Researcher: The target is Leptospira flagellar assembly protein FlaA: MNLKKITICLGFILSFSSLLSLPRPHNPDELGSVQILRSALAMDNHYLLYLVEDFEGERPWDFYRVDSFLAQTQFAASIAKSEAFQEETKLIRESGYPNLENQTSFLLQSYVENPRLDHWEIRPKEPILLPLGMPIQGILWVYSEGHHINLSMGLSQKKSKDLYFDLGTLNFVGWRRLEFRINLPRENTRLIQSMSFPISFASFRLKSLASQKKGEFHLYFDNLCFVIDKRTFSYPGSEVNDTWGNKR

The starting nanobody, numbered sequentially along its chain, is: QVQLQESGGGLVQPGGSLRLSCAASGFYIRVSMMSWVRQAPGEGREWVSVIESHPRFTYYVDSVKGRFTIARDNVKNTLYLLMDSLKSDDTAVYYCAKAHVDWDGDIYYYWGQGTQVTVSS

Modeller: All structures and binding effects here are computed, not measured.

Researcher: How does the nanobody mutant F57Y/W103Y compare with the start?

Modeller: Predicted affinity is about the same, so the start remains the incumbent. In CDR2, either ring at 57 rests against target L48 and K230. In CDR3, Y103 keeps tryptophan's contacts with target R123, E126, P127 and A202, and adds hydrogen bonds to the backbone of P124 and A202. Those bonds may just compensate for the smaller ring.

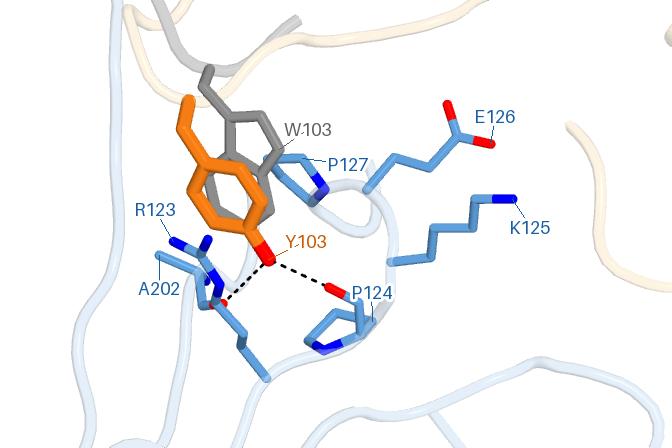
W103Y beside target R123, P124, E126, P127 and A202, with the old side chain gray, the new one orange and target residues blue. These views use one predicted model apiece and draw its polar contacts as dashes; some don't hold up in repeat predictions, and the text doesn't count them.

Researcher: What about Y28T/F57Y, which includes a CDR1 mutation?

Modeller: By the model, it is about as likely to bind, and neither mutation is kept. Threonine at 28 touches target E58 as tyrosine does, while position 57 keeps its partners. The contact with E58 apparently does not require an aromatic ring.

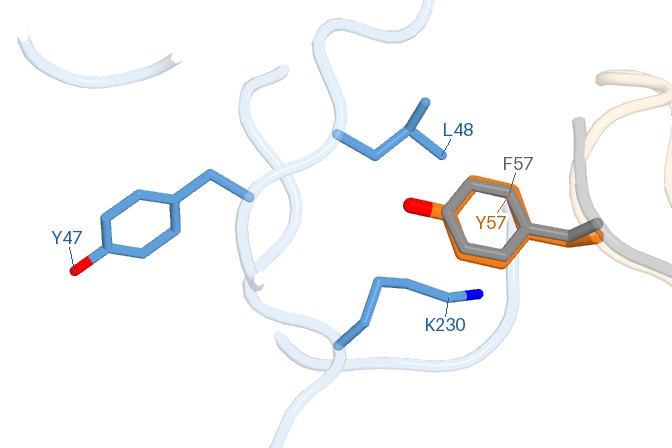
F57Y near target Y47, L48 and K230.

Researcher: And P55S/I107L, in CDR2 and CDR3?

Modeller: Predicted affinity rises, making this the incumbent. Proline at 55 lies against target G96, whereas serine meets Y97. Leucine at 107, like isoleucine, contacts target P198. The whole nanobody also shifts: its V31 reaches target E58, and its H54 trades target Y50 and a hydrogen bond to the S95 backbone for L51. A freer CDR2 backbone or the different branching at 107 could allow a better fit, but neither mutation can be credited alone.

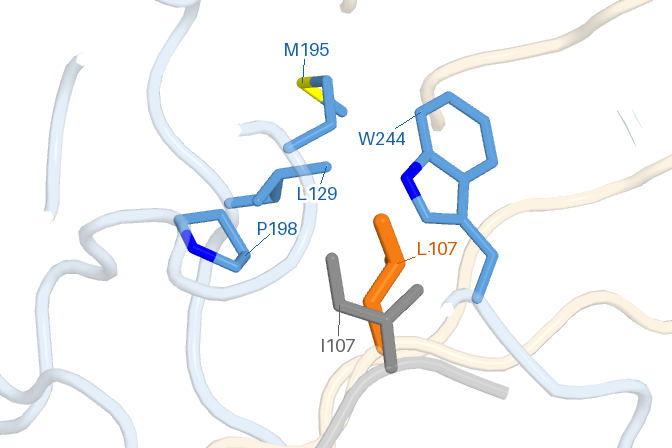
I107L among target L129, M195, P198 and W244.

Researcher: On that background, what does S53V/H54W do in CDR2?

Modeller: It makes the nanobody less likely to bind, by the model, and is dropped. Position 53 only grazes the target as serine or valine. Tryptophan at 54 retains histidine's partners, target L51 and Y97, and adds V52, D54 and a hydrogen bond to the L51 backbone. These gains do not explain the decline. The bulky ring or the branched valine might strain the loop.

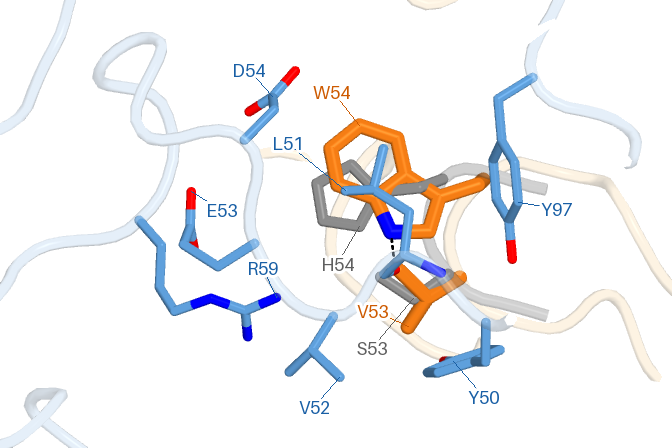
S53V/H54W near target Y50, L51, V52, D54 and Y97.

Researcher: How does V50Y/E52A, earlier in the same loop, fare?

Modeller: Predicted affinity holds level, and the incumbent stays. Tyrosine at binder position 50 leans on target Y235, which valine only brushes. Meanwhile, alanine at 52 gives up most of glutamate's contact with target Y50. A gain and a loss may cancel, or both may matter little.

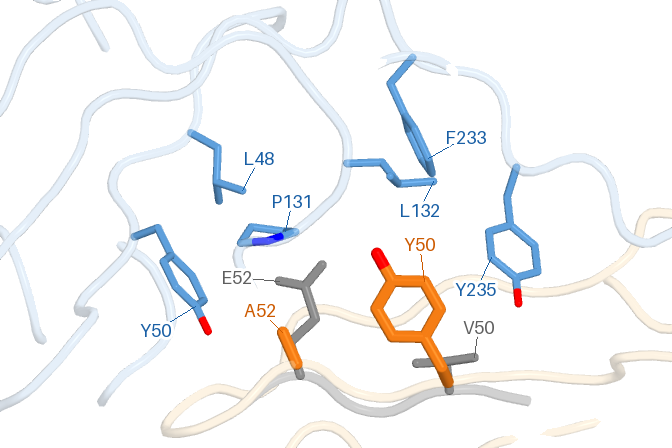
V50Y/E52A with target Y50, P131 and Y235.

Researcher: What happens with F57T alone?

Modeller: There is no appreciable change in predicted affinity, so F57 stays. In the incumbent, its ring lies against target L48, S95 and Y97, while threonine makes no lasting contact. That suggests the ring contributes little overall, despite touching the target.

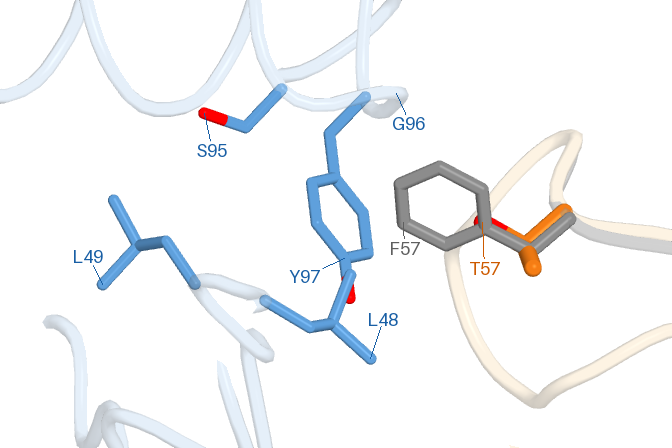
F57T beside target L48, S95 and Y97.

Researcher: And L107Y, in CDR3?

Modeller: Predicted affinity falls, and leucine is retained. Tyrosine still meets target P198 and also reaches L129, so lost contact at 107 is not the explanation. These nonpolar partners may suit a compact aliphatic side chain better than a long ring with a hydroxyl, which is costly to shield from water.

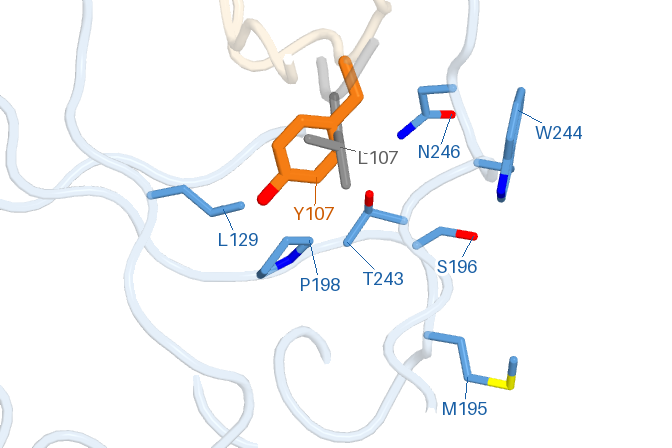
L107Y among target L129, M195, P198 and W244.

Researcher: What about its neighbour, Y108F?

Modeller: The model makes it neither more nor less likely to bind, so Y108 remains. Tyrosine only skims target G245 and K247, whereas phenylalanine settles against W244. Removing the hydroxyl permits a different contact, apparently without net benefit.

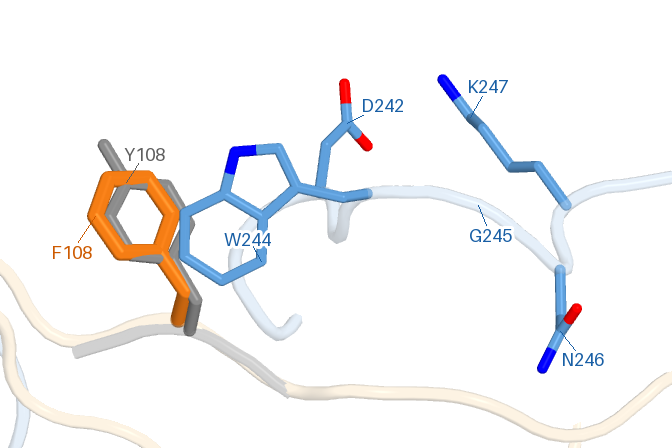
Y108F near target W244, G245 and K247.

Researcher: Back in CDR2, how does H54L/S55G compare?

Modeller: This mutant is more likely to bind, by the model, and becomes the incumbent. Leucine keeps histidine's contacts with target L51 and Y97 and extends along the strand to V52 and E53. Glycine gives up serine's packing against target Y97, only brushing it and G96. Leucine may fit the nonpolar surface better, and glycine may let the loop bend to place it, but their contributions are not separated.

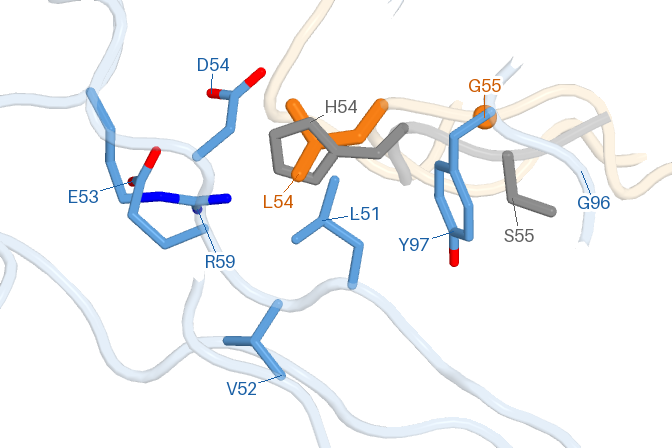
H54L/S55G beside target L51, V52, E53, G96 and Y97.

Researcher: What does the adjacent mutation R56G do?

Modeller: It raises predicted affinity and is carried forward. Arginine touches target P98 while its backbone hydrogen-bonds to the backbone of target G96. Glycine loses the P98 contact but preserves that bond. With no new contact to explain the gain, a plausible reading is that this turn benefits from backbone shapes that glycine adopts easily.

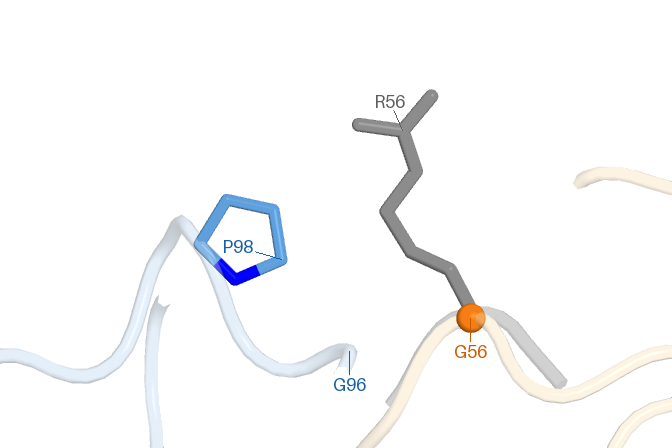
R56G next to target G96 and P98.

Researcher: How about V31W, in CDR1?

Modeller: Predicted affinity falls sharply, so valine stays. V31 fits against target E58 and R59, with a backbone hydrogen bond to R59. Tryptophan touches both residues but loses the bond, and binder R30 stops packing against target E58. The large ring probably pushes CDR1 out of a close fit with this target loop.

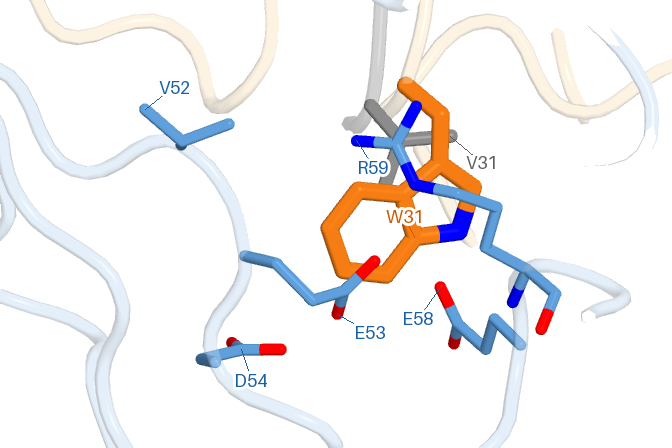
V31W near target D54, E58 and R59.

Researcher: And L54E, in CDR2?

Modeller: By the model, it is far less likely to bind, and it is discarded. Glutamate keeps only target Y97, losing leucine's contacts with L51, V52 and E53, and it brings a negative charge close to target D54. The backbone bond between binder G56 and target G96 also disappears. Charge repulsion and lost nonpolar packing probably combine to unseat the loop.

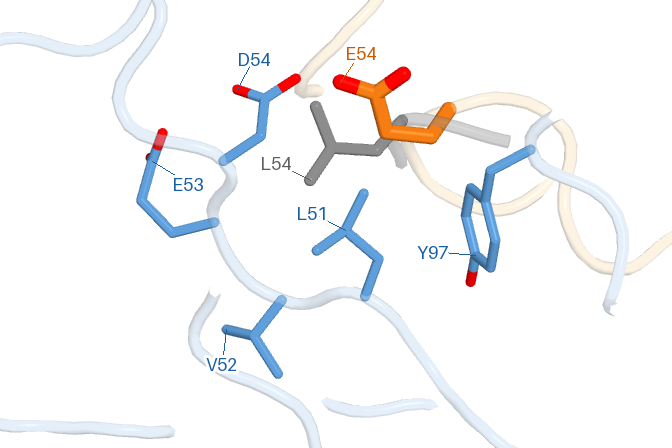
L54E among target L51, V52, E53, D54 and Y97.

Researcher: What comes of S35D/Y109W, in CDR1 and CDR3?

Modeller: Predicted affinity hardly moves, and the incumbent stands. Serine at 35 has only a glancing contact with target W244, and aspartate has no stable partner. Tyrosine at 109 rests on W244, while tryptophan merely grazes it and target M195 and G245. Binder L107 gains contact with M195, which might offset the looser fit.

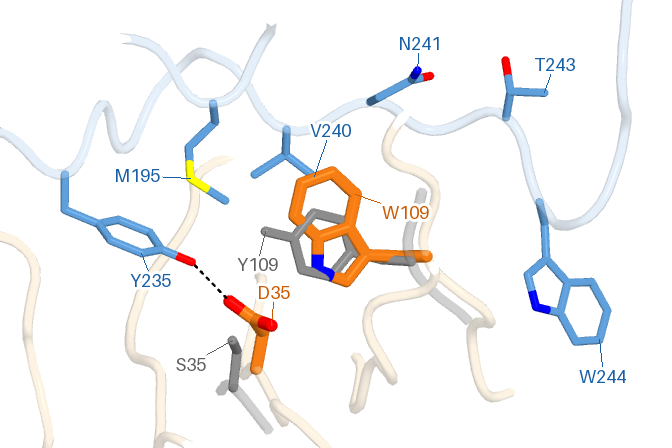
S35D/Y109W with target M195, V240 and W244.

Researcher: How does the pair F57Y/L107Y behave?

Modeller: Predicted affinity drops, and neither mutation is kept. Y57 retains phenylalanine's packing against target L48 and Y97, and exchanges that against S95 and G96 for hydrogen bonds to the L49 and S95 backbone. Y107 again adds target L129 to P198. Since L107Y alone lowers predicted affinity on an earlier background, it is the likelier cause.

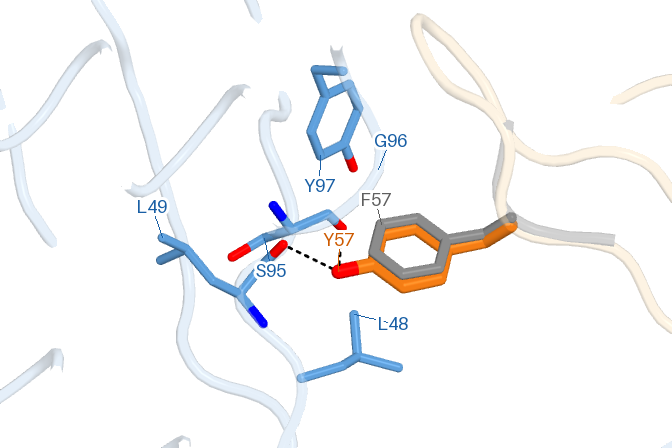
F57Y beside target L48, L49, S95, G96 and Y97.

Researcher: What about Y59F/D104N, in CDR2 and CDR3?

Modeller: Binding is about equally likely, by the model, so the incumbent is unchanged. Either ring at 59 lies against target Y235, and either residue at 104 scarcely reaches target K158. Binder L107 gains target M195, while framework R45 and E46 lose their packing against target V240 and S238. Neither the hydroxyl at 59 nor the charge at 104 appears essential.

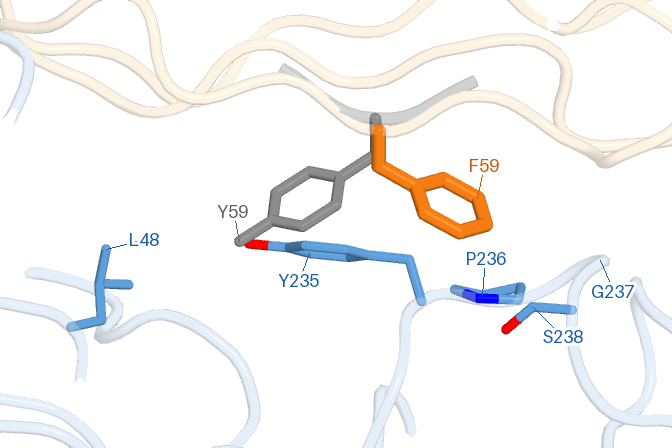
Y59F near target Y235, P236 and S238.

Researcher: And F57Y by itself?

Modeller: Predicted affinity is essentially unchanged, and F57 stays. Tyrosine hydrogen-bonds to the backbone of target L49 and S95 and sits against L48 and L49, giving up phenylalanine's packing with S95, G96 and Y97. The exchange looks even, which further implicates L107Y in the double mutant's decline.

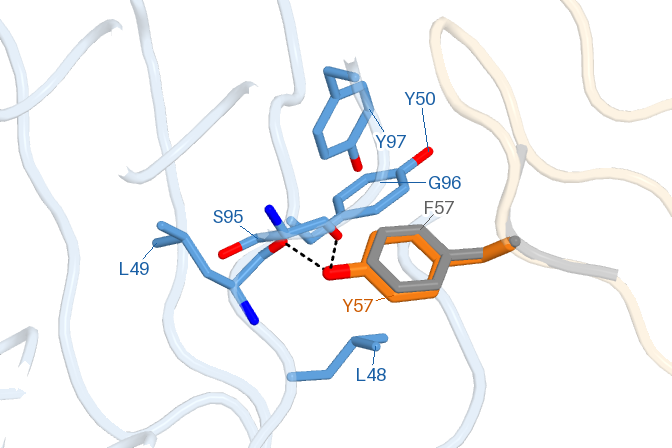
F57Y with target L48, L49, S95, G96 and Y97.

Researcher: Which design ranks highest overall?

Modeller: The one carrying H54L/P55G/R56G/I107L. Its predicted affinity is far above the start's, though confidence in the modelled interface is moderate. Its sequence is: QVQLQESGGGLVQPGGSLRLSCAASGFYIRVSMMSWVRQAPGEGREWVSVIESLGGFTYYVDSVKGRFTIARDNVKNTLYLLMDSLKSDDTAVYYCAKAHVDWDGDLYYYWGQGTQVTVSS

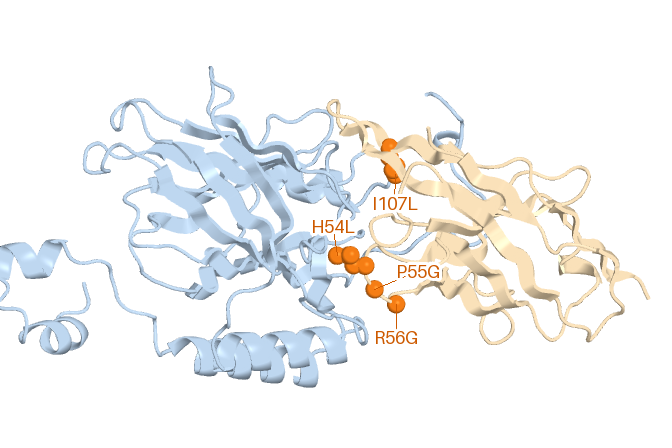
The final complex, with the target pale blue, the binder pale orange and the side chains that differ from the start as orange spheres.

Researcher: What does this target want from a binder?

Modeller: In CDR2, the predictions favor leucine at 54 against target L51, V52, E53 and Y97, followed by glycines at 55 and 56, with a backbone bond to target G96. They also favor compact nonpolar side chains at two other sites: valine at 31 against target E58 and R59, and leucine at 107 against target P198.

Around these, binder R30 forms salt bridges with target D54 and E58, binder K98 with target E126, and binder D106 with target K158. An aromatic residue at 103 covers target R123, E126, P127 and A202, while framework V37, R45 and W47 gather around target V240 and W244. The salt bridges and framework contacts appear in the modelled structure, but no mutant changes those binder residues.

Positions 28, 57, 59 and 108 tolerate the substitutions tried. The predictions argue most strongly against glutamate at 54 and tryptophan at 31, and also against tyrosine at 107 and the S53V/H54W pair, even though those last two add contacts.